A surface built from helices, strands and loops asks several things of a binder at once. Nonpolar side chains must be covered, while charges and backbone groups that lose their water need new partners. Such a site on an LpdD-like chaperone-like domain-containing protein from Bacillales was the target here for a nanobody. All structures and binding outcomes were computational estimates, and none was measured.

The target sequence, possibly a single domain of the protein, was: MSGIEIDIRRVSMGRDVVFIVTGGTAHLGAAAVACGEDGRIVHASAWKLPGHREEELAAELAAMAALSLGRTVAVLAGIHLDRPTRLEIEEAVAAARSRMRQALDEFSC

The starting nanobody was: QVQLVESGGGSVQAGGSLRLSCAASGYTSSIIKMGWFRQAPGKEREGVAALFVRSGSTYYADSVKGRFTVSLDNAKNTVYLQMNSLKPEDTALYYCAALALDSVSEQTSAINHYWGQGTQVTVSA

Modelled complex:
């Protein structure tokens, strides 16, 4: 399979935001919340479900978004690839980072 | 679990440059972001620059964009802040900070801030 497709859906909760990050045969694997205020992260936590390893990605994406937007951000991540190679996993993670940057750039514009 | 050691502060005249360094150690945590905060006397601490360790993404306060550059030396686990075209308004105590993911249980992780001791930067007119 060529090309790893990652989708990020933005859901508003007042001024705060939930990003739903999905790829492959997606199902929820991790969640993170970060609270951005005055150029810093003031609170953050992450959770993972058994058998999943997306918590680091979820935490990174929540912190990136919260810092950029100066508000509370939750990230719900579910990226599941069927028997992926290490390269495919790395590509999926890189794609998720890229899509989040694009989403945040659209906020600024 | 993460220890941060800053260096490189000092005094310069306006228009000058300084380079701050921050070495991180204590690797039981997954470091998400490293960066710099500053606090001038009588003012609130503010974020200056940040770098996300995995992606290399950087963020800057508006007041320093184009003048300051944050970078990482992965081999040394050291983050740098290159400060150019310094102004008297940049005078502050500069803190290194890390945002790290620490395991709490099999299913729960905390995201914690770790702080250095701070290094003084003074910019004279």
């Amino acid at each position: 399979m060529s090309g790893i497709e990652i989708d990020i859906r933005r859901v508003s909760m007042g001024r705060d935001v939930v990003f739903i990050v999905t790829g492959g045969t997606a199902h929820l694997g991790a969640a993170a919340v970060a609270c951005g205020e005055d150029g810093r992260i003031v609170h953050a936590s992450a959770w993972k479900l058994p058998g999943h390893r997306e918590e680091e990605l979820a935490a990174e994406l929540a912190a990136m978004a919260a810092l950029s937007l100066g508000r509370t951000v939750a990230v719900l991540a579910g990226i599941h690839l069927d028997r992926p190679t290490r390269l495919e996993i790395e590509e999926a993670v890189a794609a998720a980072r890229s899509r989040m940057r694009q989403a945040l750039d659209e906020f600024s514009c | 679990q993460v220890q941060l050691v800053e260096s490189g502060g000092g005094s310069v005249q306006a228009g000058g440059s300084l380079r701050l360094s921050c070495a991180a150690s204590g690797y039981t945590s997954s470091i998400i972001k490293m960066g710099w905060f500053r606090q001038a006397p009588g003012k609130e601490r503010e974020g200056v620059a940040a770098l996300f360790v995995r992606s290399g993404s950087t963020y800057y306060a508006d007041s320093v964009k184009g003048r300051f550059t944050v970078s990482l030396d992965n081999a040394k686990n050291t983050v740098y802040l290159q400060m150019n075209s310094l102004k008297p308004e940049d005078t502050a105590l500069y803190y290194c900070a890390a945002l790290a993911l620490d395991s709490v249980s099999e299913q729960t992780s905390a995201i914690n801030h770790y702080w250095g001791q701070g290094t003084q930067v003074t910019v004279s007119a």

The starting nanobody could not be placed reliably on the target. A script made each design by substitution in the parent, meaning the best design up to that point. Substituted positions always belong to the binder.

## Design 1: T108M

T108M put a longer, less polar side chain into CDR3, where the threonine had no assignable contacts. Predicted binding was essentially unchanged, and the parent stayed. M108 only grazed target A46 and W47.

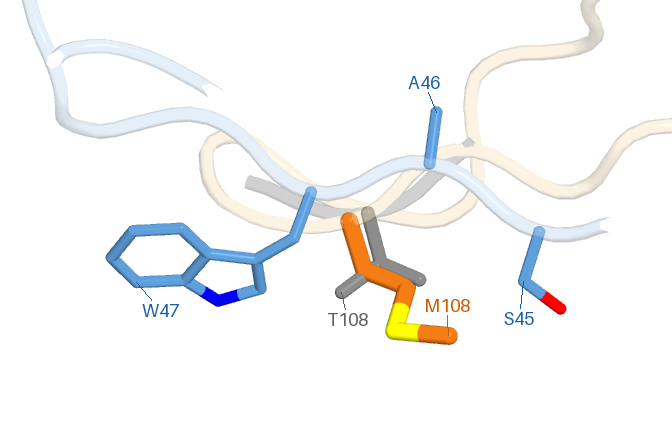
T108M beside target S45, A46 and W47, with the old side chain gray, the new one orange and target residues blue. In every panel, a dashed line is a polar contact in that particular model; a bond that most other predictions lack is treated as absent in the text.

## Design 2: L101K

L101K gave a positive charge to another CDR3 position without known partners. The predicted effect was negative, and the substitution was dropped. Neither structure was reliable enough to show why.

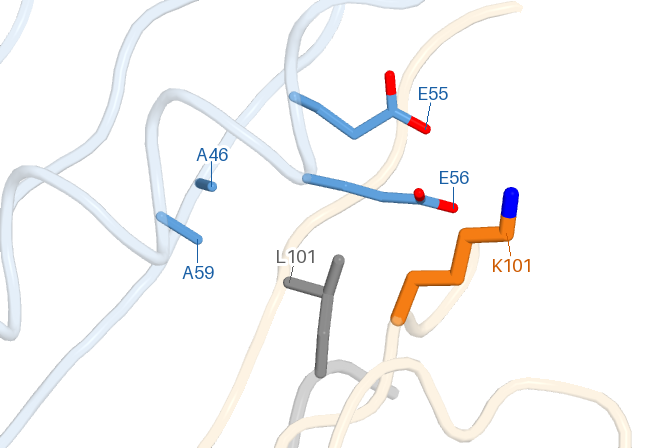
L101K with target A46, E55, E56 and A59.

## Design 3: I111F+H113Y

I111F+H113Y enlarged two CDR3 residues whose contacts were likewise undefined. The design outperformed the start in silico and became the parent.

A defined complex now emerged. F111 made a backbone-to-backbone hydrogen bond with target A44 and lay against A44, S45 and A59. Y113 rested on target I41 and hydrogen-bonded to its backbone. The pair probably helped seat CDR3 along a target strand, although their separate contributions were unknown.

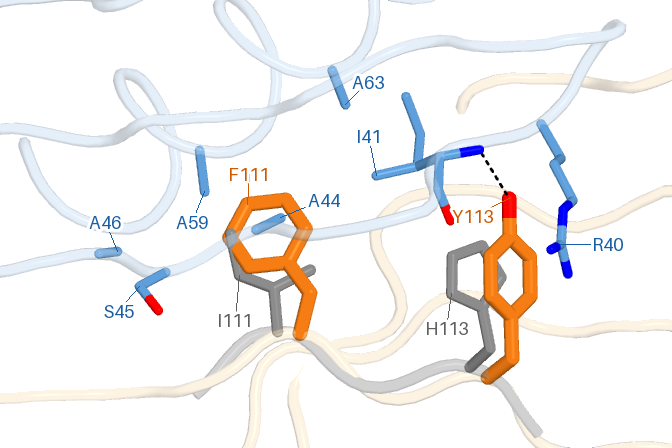
I111F+H113Y with target residues including I41, A44, S45 and A59.

## Design 4: Y113V

Y113V replaced the tyrosine that covered target I41 and bonded to its backbone. This was predicted to weaken binding greatly and was rejected. No dependable complex remained. Valine is short and has no hydroxyl, so the tyrosine's reach, ring surface or hydrogen bond apparently anchored the interface.

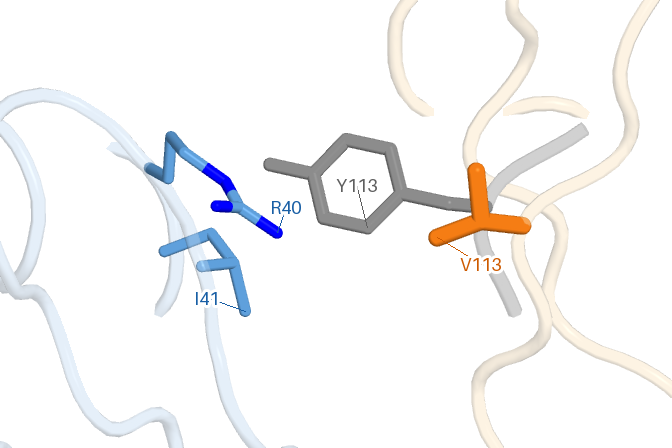
Y113V beside target R40 and I41.

## Design 5: F52Y+S55N+S109A+Y113F

F52Y+S55N+S109A+Y113F altered two loops. In CDR2, F52 had covered target A63, M64 and L67, while S55 hydrogen-bonded to target E60 and touched R97. In CDR3, S109 had bonded to target E55 and the A46 backbone, and Y113 to the target's I41 backbone.

The design was predicted to bind far worse and was discarded. Its placement was uncertain. Removing two bonding hydroxyls, or adding one at a nonpolar patch, could each have contributed.

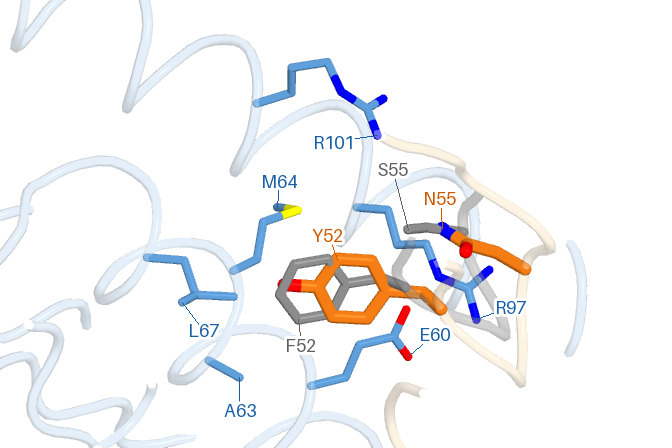
F52Y+S55N with target E60, A63, M64, L67, R97 and R101.

## Design 6: Y59F+L101F

Y59F+L101F changed a CDR2 tyrosine lying on target G39 and L67, and the leucine against target E55, E56 and A59. It underperformed in silico, leaving the parent in place. No reliable contacts remained to distinguish a cost of the missing hydroxyl from crowding at 101.

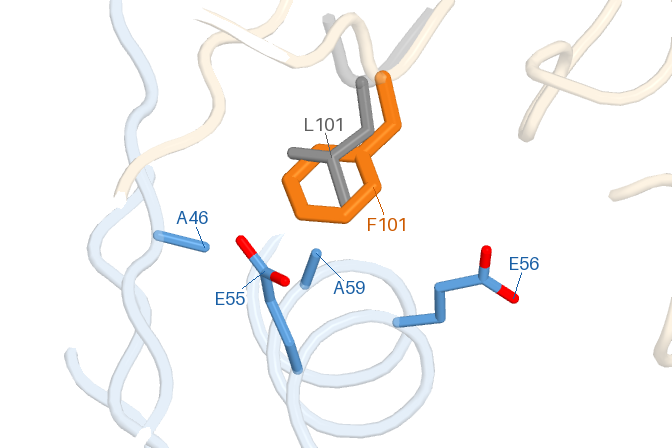
L101F with target A46, E55, E56 and A59.

## Design 7: F111Y+Y113Q

F111Y+Y113Q added a hydroxyl to the ring on target A44, S45 and A59 and removed the ring on target I41. The predicted effect was strongly negative, and neither substitution was kept. The binding mode became undefined. Losing Y113 may have sufficed, as in design 4, so F111Y could not be judged separately.

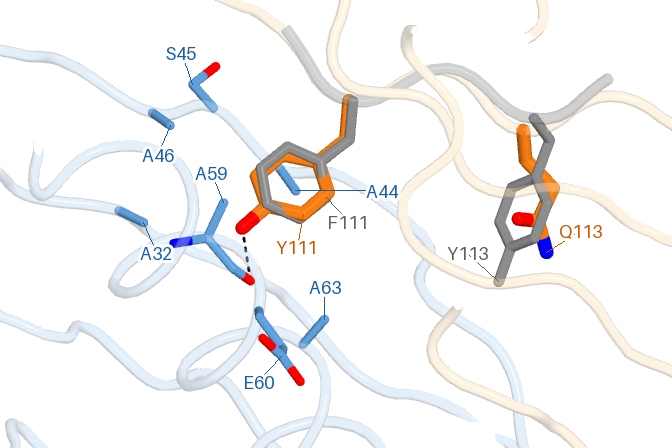
F111Y+Y113Q with target residues including A44, S45 and A59.

## Design 8: S57F

S57F exchanged a CDR2 serine, hydrogen-bonded to target R101, for a large nonpolar ring. It was predicted to strengthen binding and was carried forward.

F57 lay against target M64 and R101, and binder Y113 gained contact with target R40. Methionine and the hydrocarbon stem of arginine both suit an aromatic neighbour, and covering them probably outweighed the lost hydrogen bond.

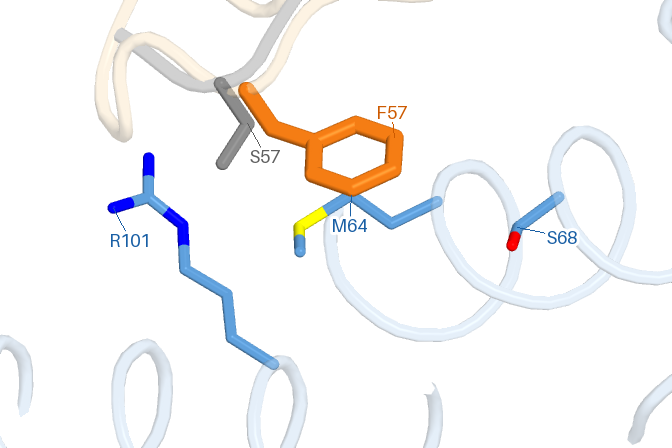
S57F with target M64, S68 and R101.

## Design 9: S55Q+Y113E

S55Q+Y113E lengthened the serine that bonded to target E60 and R101 and touched R97, and put an acid in place of the tyrosine on target R40 and I41. The design underperformed badly in silico and was set aside. It could not be placed reliably, suggesting that any attraction to target R40 failed to offset the lost tyrosine or the bulkier residue 55.

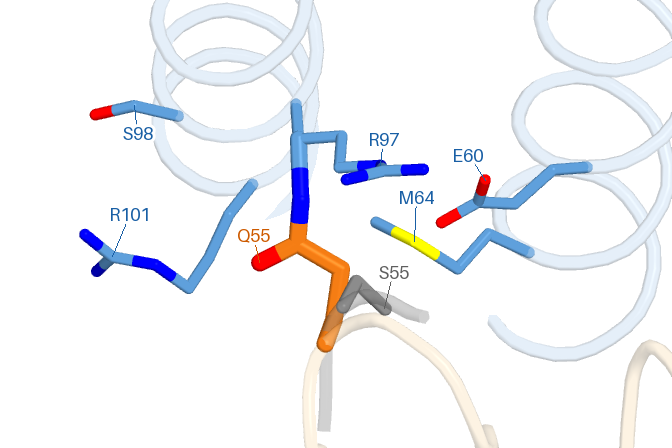
S55Q with target residues including E60, R97 and R101.

## Design 10: R54K+F111L

R54K+F111L changed a CDR2 arginine that formed a salt bridge with target E56 but lay near the like-charged R97, and the phenylalanine on target A44, S45 and A59. The predicted effect was positive, giving a new parent.

K54 leaned on target R97. L111 kept the backbone bond and the contacts with target A44 and A59, so a ring was evidently unnecessary there. Binder I32 gained contact with target E56, and binder F57 with target S68. The loops may have settled more closely, but neither substitution was tested alone.

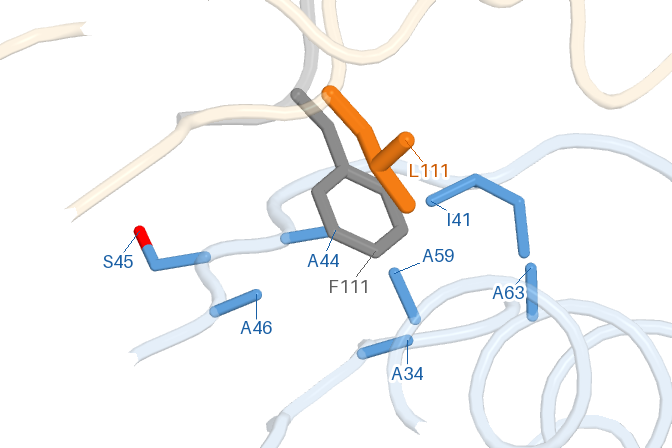
F111L with target residues including A44, S45 and A59.

## Design 11: F52Y+G56R+L101K+S109R

F52Y+G56R+L101K+S109R added a hydroxyl and three positive charges. F52 had covered target A63, M64 and L67, and G56 had skimmed target R101. L101 had touched target E56 and A59, and S109 had bonded to target A46 and E55.

Binding was predicted to weaken sharply, and the parent was retained. No trustworthy complex formed in the model. Repulsion between binder R56 and target R101, or loss of the serine's bond to E55, were possible causes.

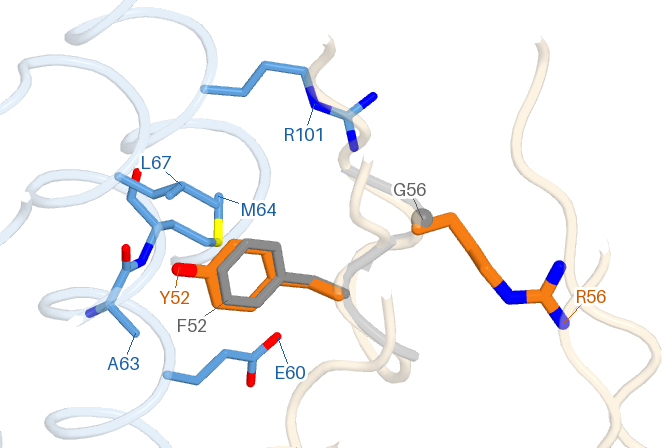
F52Y+G56R laid onto the parent's pose, with target E60, A63, M64, L67 and R101.

## Design 12: Y59N+L101P

Y59N+L101P replaced the ring on target G39 and L67 and the leucine on target E56 and A59. Predicted to bind much worse, the design was dropped. Its orientation was unresolved. Asparagine offers little nonpolar surface and proline restricts the backbone, so either might have unseated a loop.

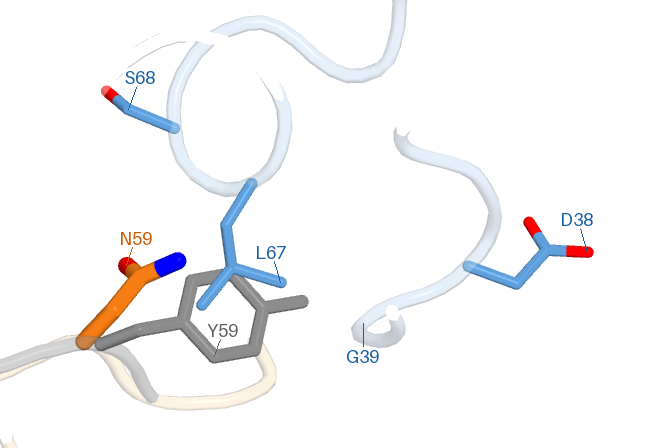
Y59N laid onto the parent's pose, with target D38, G39, L67 and S68.

## Design 13: E106G+T108S

E106G+T108S trimmed two CDR3 residues, the first in marginal contact with target K48 and the second with target A46, W47 and E55. The predicted effect was neutral, and the parent stood. G106 still grazed K48, while S108 settled on W47 and binder Q107 on target P50, apparently for little net benefit.

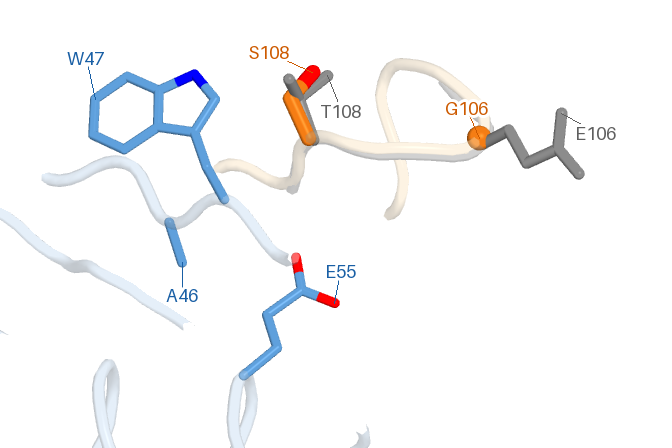
E106G+T108S with target A46, W47 and E55.

## Design 14: L101M+S103R+E106G+T108S

L101M+S103R+E106G+T108S combined that same pair with two more CDR3 substitutions. L101 had touched target E56 and A59, whereas S103 had no consistent partner. The design was predicted to bind better, and all four entered the parent.

R103 formed a salt bridge with target E55, and M101 lay along E55 and E56, although binder I32 lost its E56 contact. G106 and S108 were peripheral. Since that pair had been neutral alone, the gain probably came from the complementary charge, the flexible methionine or both.

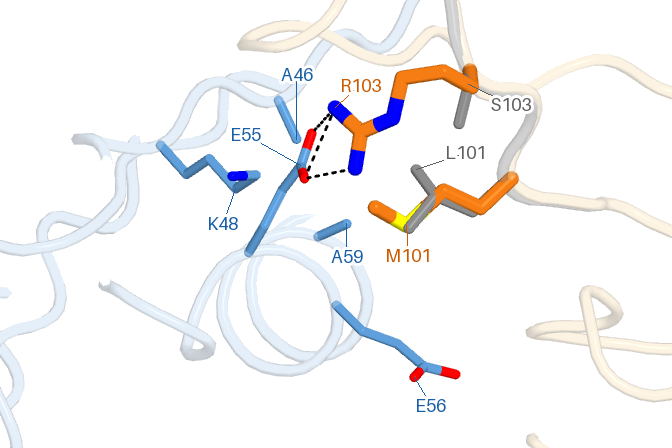
L101M+S103R with target A46, K48, E55, E56 and A59.

## Design 15: S105T+A110V

In CDR3, S105T+A110V enlarged a serine with no lasting contact and an alanine that brushed target A44 and S45. The design roughly matched the parent in silico and was not adopted. Neither larger side chain engaged the target any further.

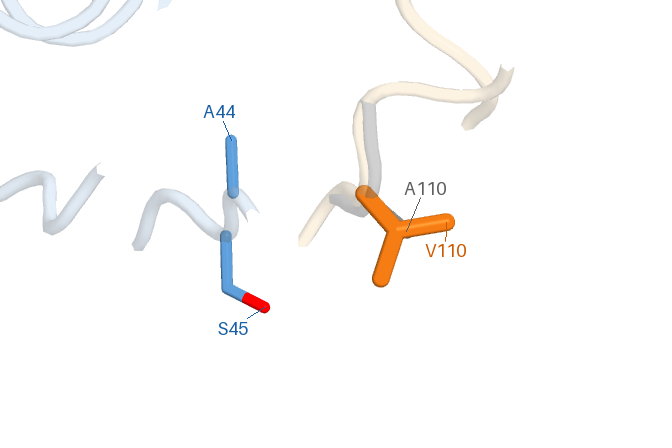
A110V beside target A44 and S45.

## Design 16: V104I+A110V

V104I+A110V paired the same alanine substitution with one at a CDR3 valine that lacked a stable partner. Predicted binding hardly moved, so the parent remained. The contacts were also unchanged, suggesting that the added carbon lay outside the interface.

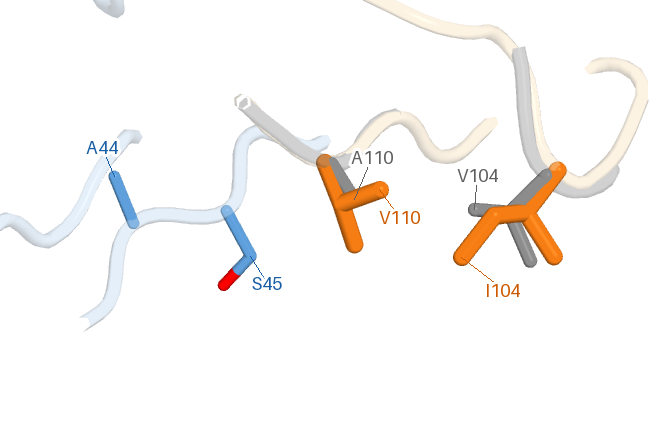
V104I+A110V with target A44 and S45.

## Design 17: Y59P+Y113R

Y59P+Y113R replaced two tyrosines, one on target G39 and L67 and the other on target R40 and I41. The predicted effect was large and negative, and the parent was kept.

P59 touched only L67. R113 preserved the hydrogen bond to I41 but lost the packing. Binder L111 gained target S45, but binder G47, K54 and S55 lost polar links to target D38, E56 and R101, respectively. Both lost rings, or strain from proline, may have contributed to this wider loosening.

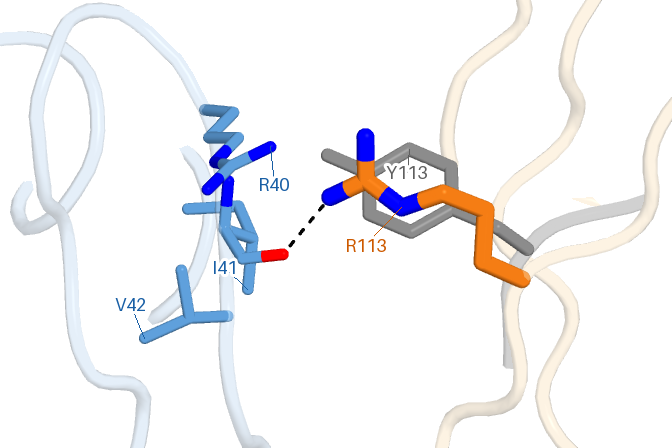
Y113R with target R40, I41 and V42.

## What the target asks of a binder

Design 14 was the best overall and was predicted to bind far better than the start. It carried R54K+S57F+L101M+S103R+E106G+T108S+I111L+H113Y.

Its sequence was: QVQLVESGGGSVQAGGSLRLSCAASGYTSSIIKMGWFRQAPGKEREGVAALFVKSGFTYYADSVKGRFTVSLDNAKNTVYLQMNSLKPEDTALYYCAALAMDRVSGQSSALNYYWGQGTQVTVSA

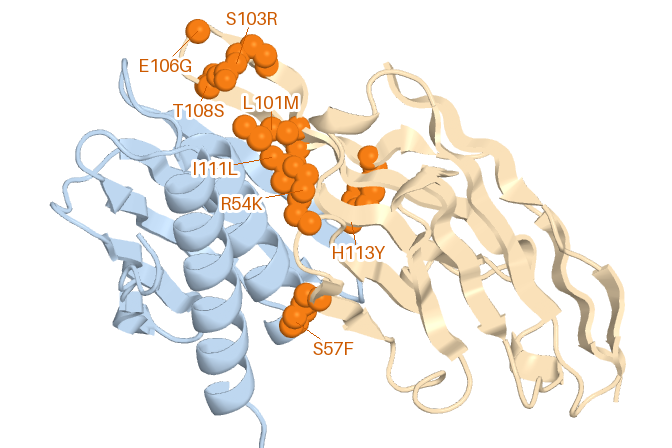
The final complex, with the target pale blue, the binder pale orange and side chains that differ from the start as orange spheres.

The predictions favored a CDR3 running along the target strand, with binder Q107, S109 and L111 pairing backbones with target K48, A46 and A44. Leucine suited the small target alanines A44 and A59, and the S109 hydroxyl reached target E55. Tyrosine at binder 113 supplied both packing and a hydrogen bond at target I41, and every design that replaced it was predicted to bind far worse.

On the helices, the predictions favored aromatic residues at binder 52, 57 and 59 around the nonpolar patch at target M64 and L67, with a small serine at 55. Binder K54 and R103 formed salt bridges with target E56 and E55 in the final model, with an uncharged, flexible residue at 101 alongside.

The predictions argued against lysine at 101, despite the nearby acids. Proline at 59 or 101 and replacements of F52, S55, Y59 or S109 also appeared unfavorable, though they were tested only in combinations. Modest changes at binder 104, 105, 106, 108 and 110 made little predicted difference.